# Fitting a minibinder to a helical face of an Aspergillus ABM domain

The binder covers a mostly helical surface of an ABM domain-containing protein from Aspergillus, where phenylalanines and leucines lie among arginines, glutamines and glutamates. Nothing here is measured: every structure and every effect on binding is a prediction.

Target: MAEIHLIATLRPAPGKAAEVHPSHFLPRFALRRSLFTDLQLRQILCETAENVEQLEPSCLTFLLTECRRPDDTIEFKVIERWASQEALEQHQHKSWLRTMYTAFDERDLLAGPEEIEMLKVISGFTTR

Starting binder: MLTLSDYSHLAEQALINGDREGFLRIRREFLERAAQLPDTASTRDARELMAFQYEFFLEEMAQ

The two are predicted to dock like this:
């Protein structure tokens, strides 16, 4: 069976002031909300990584990583290796993964859609 | 049962709404729930976020 390799990229949304209540401390909250969005997205992704580790033995690699871009924004990249296409498809139908995507949408955590890059391994190794 | 990320979201909503008592209740429940969980990357991240939210609460909403 052919292993599946992919990278998912998730970009945290910038903060929003649209939910400001006029009588509260919201101007300073809006300035800090972009930091909270980064941390909320990271937190949910950490929870997902732990679920995959505990519940999906056919996932061979699941690395949540962070990189800082030149414009000082961050991206999360999830480096994934699955034992088969069937394993990946079973993952995509997990209810807790659907819950994760619902939270991204309802809480406005992403700057744009998640990007998924399917990879063909040409050479190399994962573990010695 | 609520996840730690659910508590983070509820805490944010309390901050947006100026709900001081709600924020403190949500934080208390978060700490009780987090204490029941193993010390993992997600639990540590959740505690870090709640600490940031609490610092914001103290700066902006407490007397």
């Amino acid at each position: 069976m052919a292993e599946i390799h992919l990278i998912a990229t998730l970009r945290p949304a910038p903060g929003k002031a649209a939910e400001v209540h006029p009588s509260h401390f919201l101007p300073r909250f809006a300035l800090r909300r972009s930091l909270f969005t980064d941390l909320q997205l990271r937190q949910i992704l950490c929870e997902t990584a732990e679920n995959v580790e505990q519940l999906e033995p056919s996932c061979l690699t699941f690395l949540l990583t962070e990189c800082r871009r030149p414009d000082d924004t961050i991206e999360f990249k999830v480096i994934e290796r699955w034992a088969s296409q069937e394993a990946l498809e079973q993952h995509q139908h997990k209810s807790w993964l659907r819950t994760m995507y619902t939270a991204f949408d309802e809480r406005d955590l992403l700057a744009g859609p998640e990007e998924i890059e399917m990879l063909k391994v040409i050479s190399g190794f994962t573990t010695r | 049962m609520l996840t730690l990320s659910d508590y983070s979201h509820l805490a944010e909503q309390a901050l947006i709404n100026g709900d001081r008592e709600g924020f403190l209740r949500i934080r208390r429940e978060f700490l009780e729930r987090a204490a029941q969980l193993p010390d993992t990357a997600s639990t540590r991240d959740a505690r870090e976020l709640m600490a940031f939210q609490y610092e914001f609460f103290l700066e902006e909403m407490a007397q």

The 63-residue binder meets the target mainly through helices 1 and 3. Each step changes the template, meaning the best design so far, and all changes are in the binder.

## 1. H9Y/T40E

H9Y/T40E leaves predicted affinity about the same, so the template stays. In helix 1, tyrosine packs against target R107 as histidine does. In the loop, E40 trades threonine's hydrogen bond to target E50 for a close approach of like charges, at no evident net cost.

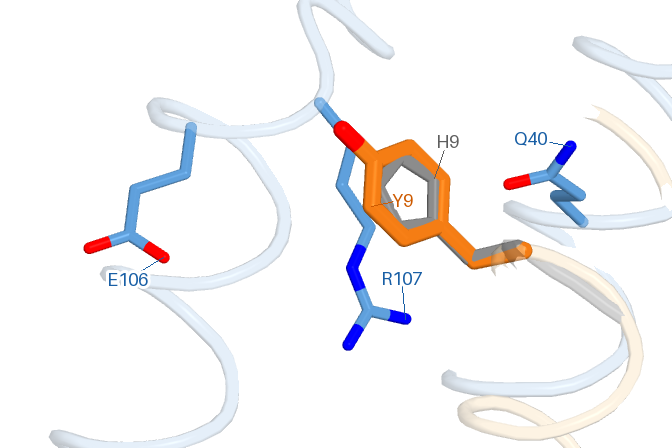
H9Y with target Q40, E106 and R107, showing the old side chain in gray, the new in orange and the target in blue. Only one of the repeated predictions is pictured each time, with dashes for its possible hydrogen bonds; the description keeps to bonds found in a majority of the models.

## 2. I16F/A46M

I16F/A46M is expected to hurt greatly and is dropped. In the template, I16 of helix 1 touches target F29, and A46 of helix 3 touches target Q43. The larger replacements may crowd the interface, but the variant has no reliable pose to inspect.

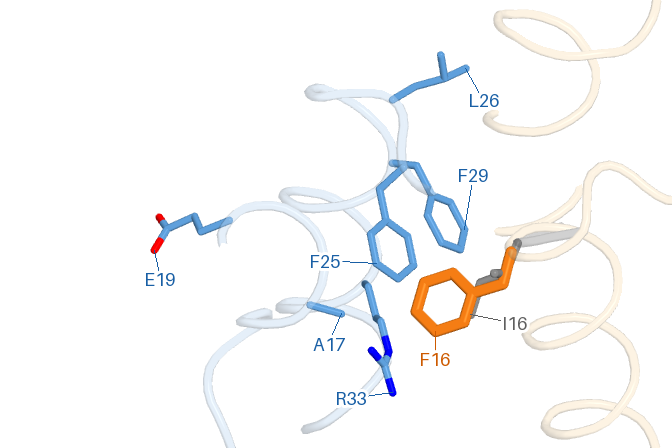
I16F near target F25, L26, F29 and R33.

## 3. S5E/H9R

With S5E/H9R, predicted affinity is far lower, and the pair is discarded. Binder S5, in helix 1, packs against target Q43 and hydrogen-bonds to E47 and R107. The variant's placement is uncertain, but glutamate beside target E47 and arginine beside target R107 could both be repelled.

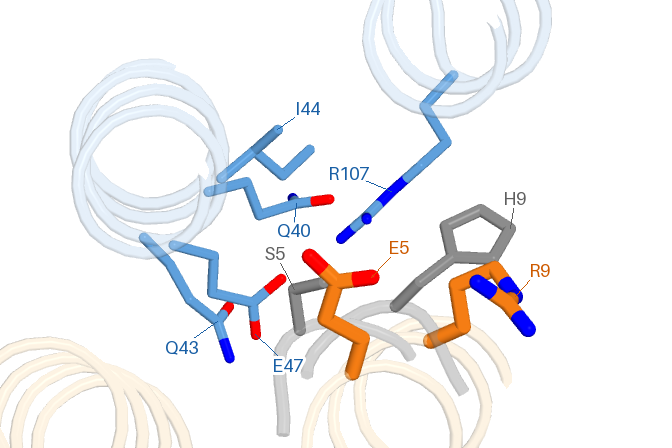
S5E/H9R with target Q43, E47 and R107.

## 4. S5Q/L49A

S5Q/L49A is expected to hurt badly and is not kept. No dependable pose emerges. Glutamine may be too long for serine's hydrogen bonds, while alanine removes most of a helix 3 side chain that rests on target F36, L39 and Q40. Either could be responsible.

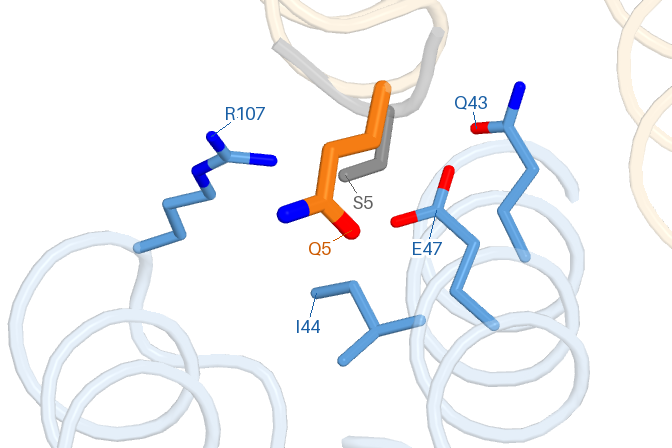
S5Q beside target Q43, I44, E47 and R107.

## 5. L4Q/E59D

Predicted affinity hardly moves with L4Q/E59D, and the template stands. Position 4 in helix 1 only grazes target Q43 and E47 with either residue. In helix 3, the shorter D59 loses the salt bridge to target R32. The pose shifts, and new packing against target R33 and E50 may compensate.

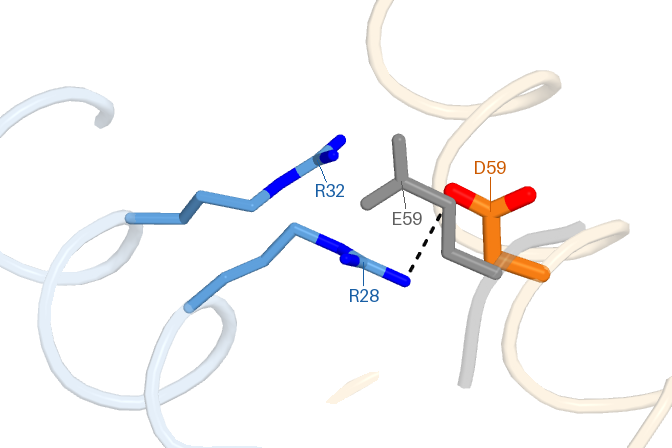
E59D near target R28 and R32.

## 6. E12I/E55D

E12I/E55D is expected to help and becomes the template. In helix 1, E12 makes a salt bridge to target R33 and a hydrogen bond to Q40; isoleucine instead packs against target F36 and Q40. Binder E48 also gains a salt bridge to target R42.

Position 55 in helix 3 has no steady contact either way. Nonpolar cover for the target's aromatic ring is thus the likelier explanation, though the changes are not separated.

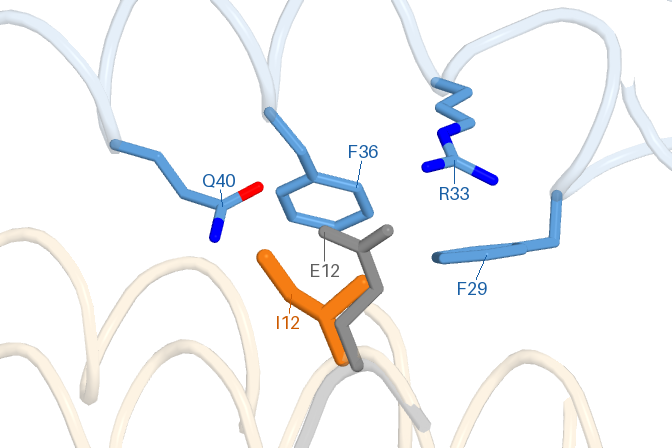
E12I among target F29, R33, F36 and Q40.

## 7. L15D/Q53A

Predicted affinity is much higher with L15D/Q53A, and both carry forward. Position 15 in helix 1 exchanges packing against target F29 and F36 for a salt bridge to R33. In helix 3, alanine still touches target F36, with less bulk than glutamine.

Binder E60 switches its salt bridge from target R28 to R33, binder F56 gains packing against that same arginine, and binder Q63 reaches target F29. The pair plausibly lets the binder settle around the arginine, whose charge is now met by two carboxylates.

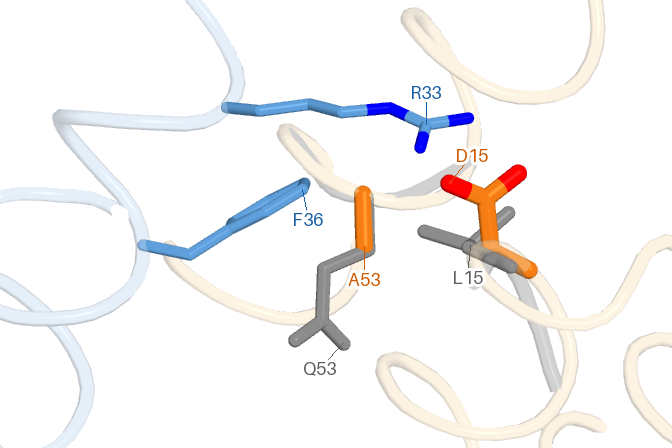
L15D/Q53A with target R33 and F36, the old binder laid onto the new pose.

## 8. S5L/D55E

S5L/D55E is expected to hurt severely and is rejected. The variant cannot be placed with confidence. D55 only brushes target R32, and glutamate is the starting residue there, so suspicion falls on leucine, whose side chain cannot replace serine's hydrogen bond to target E47.

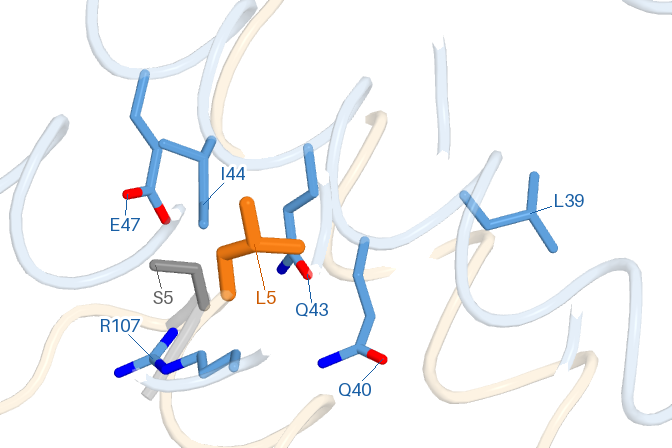
S5L near target Q43, E47 and R107, laid onto the template's pose.

## 9. S8T/F56Y

S8T/F56Y makes little predicted difference and is not adopted. In helix 1, threonine preserves the hydroxyl and its hydrogen bond to target Q43, adding some packing. In helix 3, tyrosine still lies against target R32, R33 and F36, gaining a hydrogen bond to R33 but losing contact with F29.

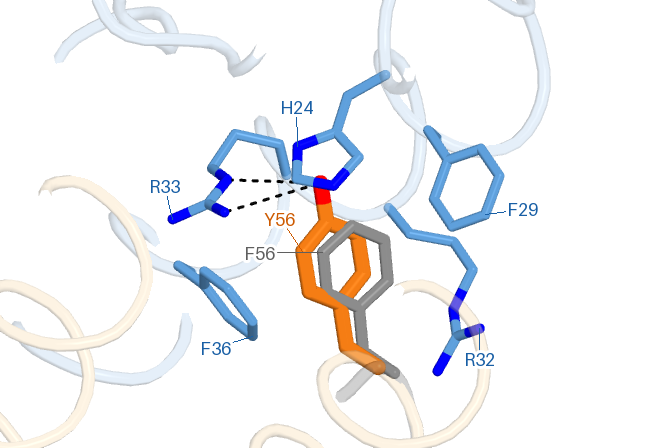
F56Y among target F29, R32, R33 and F36.

## 10. D15E/S42D

Predicted affinity is much lower for D15E/S42D, which is set aside. Binder S42, in helix 3, packs against target C46 and hydrogen-bonds to E50, so aspartate would bring like charges together. The longer E15 might also fit target R33 less well. With no trustworthy pose, both remain inferences.

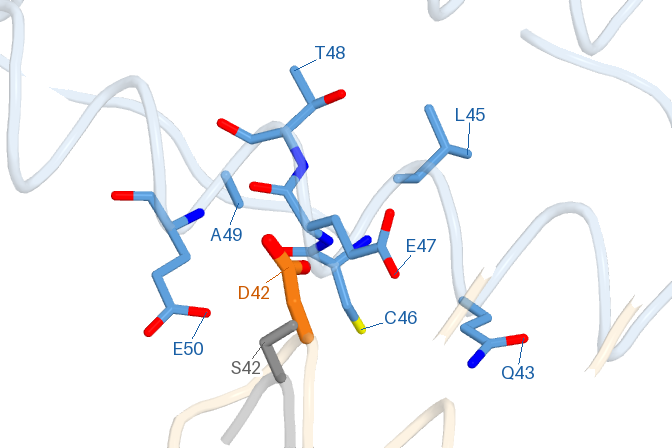
S42D beside target C46, E47 and E50, laid onto the template's pose.

## 11. L4M/E48A

L4M/E48A is expected to hurt a great deal, so the template stays. Methionine remains as peripheral as leucine. Alanine in helix 3 removes the salt bridge to target R42, and nearby packing against target C46 and Q43 disappears too. These losses suggest that E48 steadies this stretch of helix.

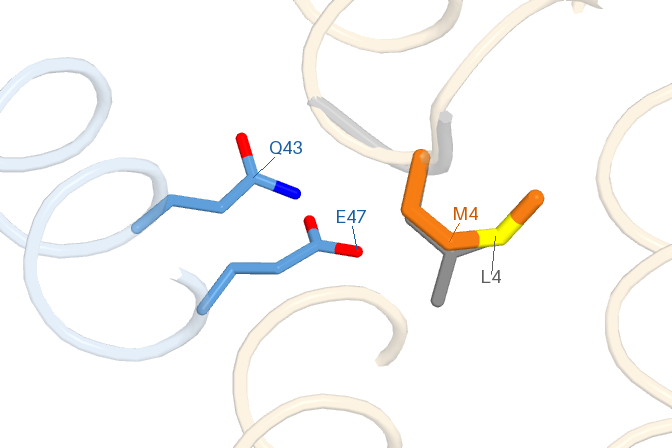
L4M near target Q43 and E47.

## 12. L4Q/D15N

For L4Q/D15N, predicted affinity is far lower, and neither is kept. The pose is unresolved. L4Q is tolerated in step 5, which points toward D15N: asparagine resembles aspartate in shape but lacks the charge for a salt bridge to target R33.

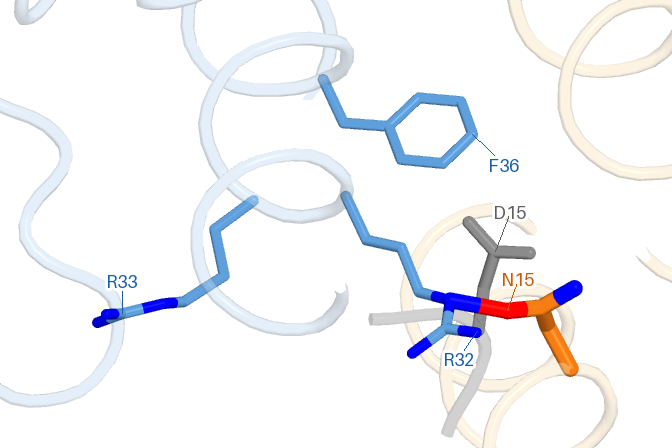
D15N with target R32, R33 and F36.

## 13. S42D/A53Q

S42D/A53Q is expected to hurt heavily and is abandoned. Again, aspartate beside target E50 comes without a credible pose, consistent with repulsion. Restoring the larger glutamine against target F36 may also contribute.

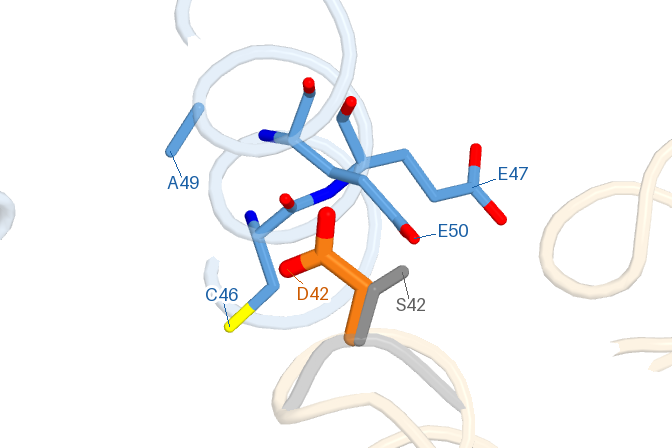
S42D near target C46, E47 and E50, laid onto the template's pose.

## 14. H9Y/L49V

H9Y/L49V gives higher predicted affinity and becomes the template. Tyrosine keeps histidine's packing against target R107. The smaller valine retains target L39 and Q43 but lets go of Q40, while binder L4 gains a backbone hydrogen bond to target Q43. Valine may allow closer seating, although the contacts do not clearly explain the gain.

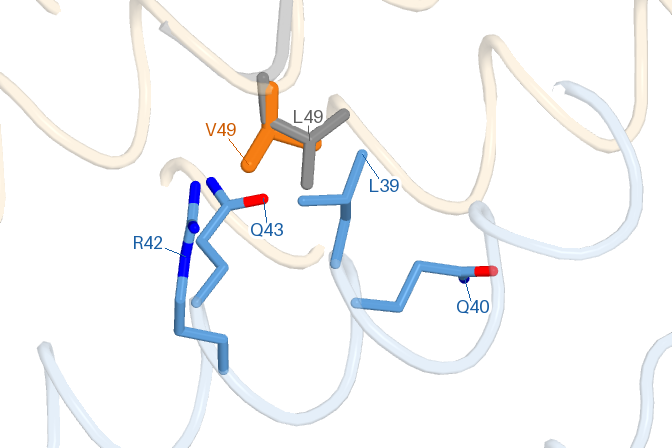
L49V among target L39, Q40, R42 and Q43.

## 15. T3S/D45A

Predicted affinity is sharply lower after T3S/D45A, so the pair is dropped. Loop position 3 only skims target E47 either way. In helix 3, alanine touches target Q43 but forfeits aspartate's salt bridge to R42 and packing against C46. New backbone hydrogen bonds elsewhere apparently cannot compensate. As in step 11, the target arginine loses an acidic partner.

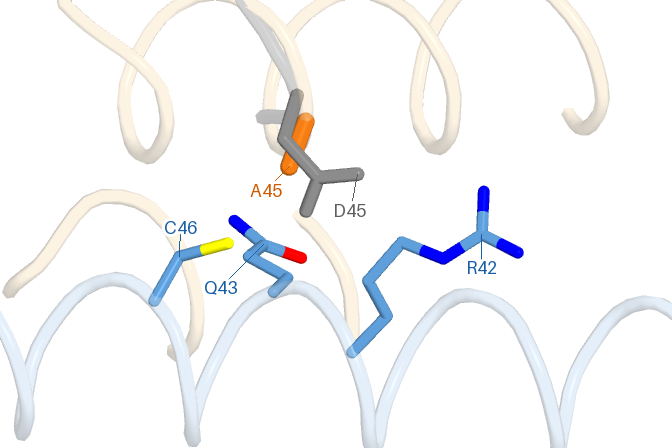
D45A with target R42, Q43 and C46.

## 16. L4E/S5E

L4E/S5E is expected to hurt greatly and goes no further. No convincing pose is found. In the template, L4's backbone hydrogen-bonds to target Q43 and S5 hydrogen-bonds to target E47. Two added carboxylates so near that glutamate would probably be repelled.

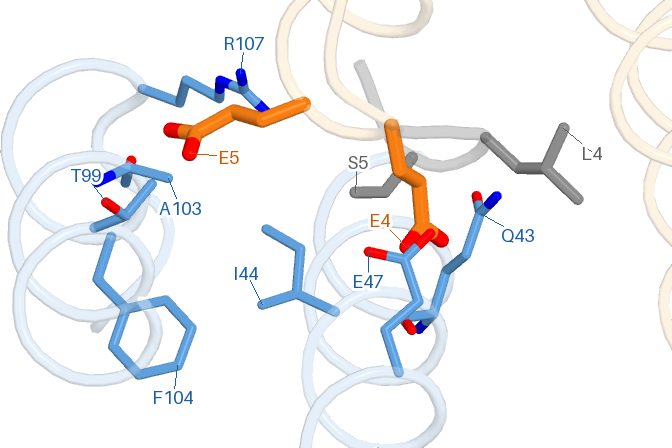
L4E/S5E near target Q43, E47 and R107, laid onto the template's pose.

## 17. E48D/F52H

With E48D/F52H, predicted affinity is much lower, and the template is retained. Aspartate preserves the salt bridge to target R42. In helix 3, F52 packs against target R32, L35, F36 and L39, whereas histidine keeps only L39; binder contacts with target F29 also vanish. The smaller, more polar ring probably covers this hydrophobic patch poorly.

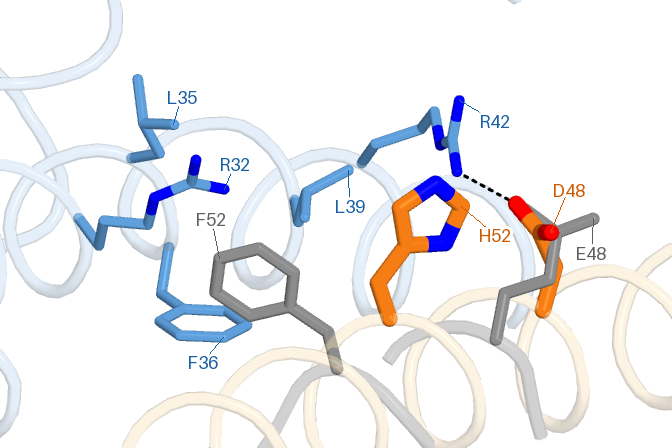
E48D/F52H with target R32, L35, F36, L39 and R42.

## 18. S5N/Y9H

S5N/Y9H leaves predicted affinity essentially level and is not carried forward. Asparagine keeps serine's contacts with target Q43 and E47, adding packing against I44 and hydrogen bonds to R107. Histidine packs against that arginine as tyrosine does. Position 5 appears to accept a compact, neutral hydrogen-bond donor, though extra contacts bring no net gain.

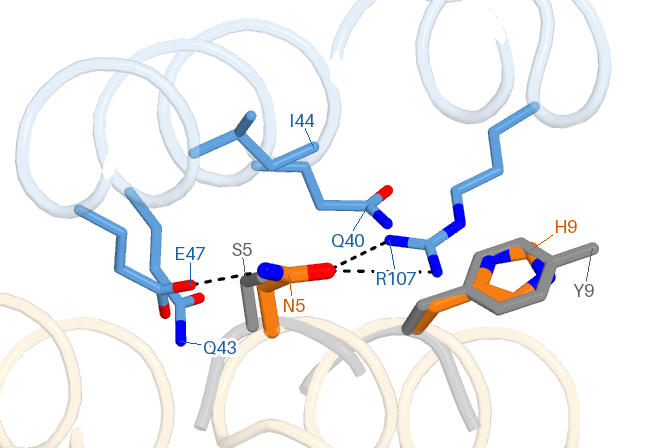
S5N/Y9H with target Q43, I44, E47 and R107.

## 19. D45P/D55P

D45P/D55P is expected to hurt severely and is discarded. The model gives no reliable placement. Proline lacks the backbone NH for helical hydrogen bonding, so both changes probably distort helix 3, and P45 cannot form a salt bridge to target R42.

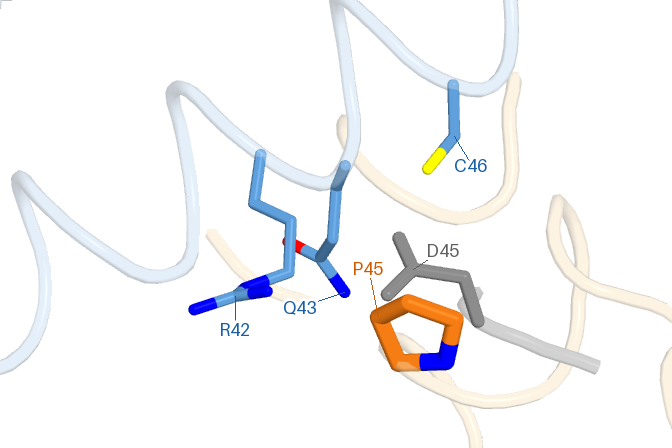
D45P beside target R42, Q43 and C46.

## The resulting design

The best design is the template from step 14, carrying H9Y/E12I/L15D/L49V/Q53A/E55D. Its interface is modelled with confidence, and its predicted affinity is far higher than the starting binder's.

Final binder: MLTLSDYSYLAIQADINGDREGFLRIRREFLERAAQLPDTASTRDAREVMAFAYDFFLEEMAQ

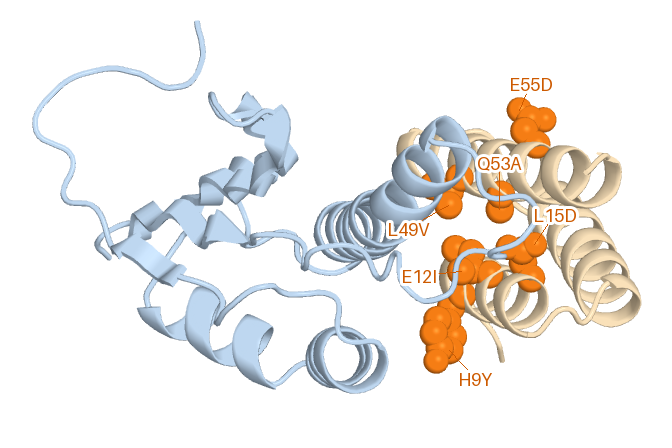
The whole final complex, with the target pale blue, the binder pale orange and side chains that differ from the start as orange spheres.

## What this target wants

The predictions favor nonpolar cover for target F29, L35, F36 and L39: isoleucine at binder position 12, phenylalanine at 52, an aromatic ring at 56, valine at 49 and alanine at 53. They favor acidic partners for the target's arginines, particularly binder D15 and E60 for R33, and binder D45 and E48 for R42.

Near target Q43, E47 and E50, compact, neutral polar residues fare best: serine or asparagine at binder position 5, serine or threonine at 8, and serine at 42. Either histidine or tyrosine at 9 can rest against target R107.

Since the changes come in pairs, individual preferences remain inferences. The predictions argue against long or acidic side chains at binder position 5, aspartate at 42, histidine at 52, added bulk at 16 and 46 together, loss of charge at 15, 45 or 48, and proline within helix 3.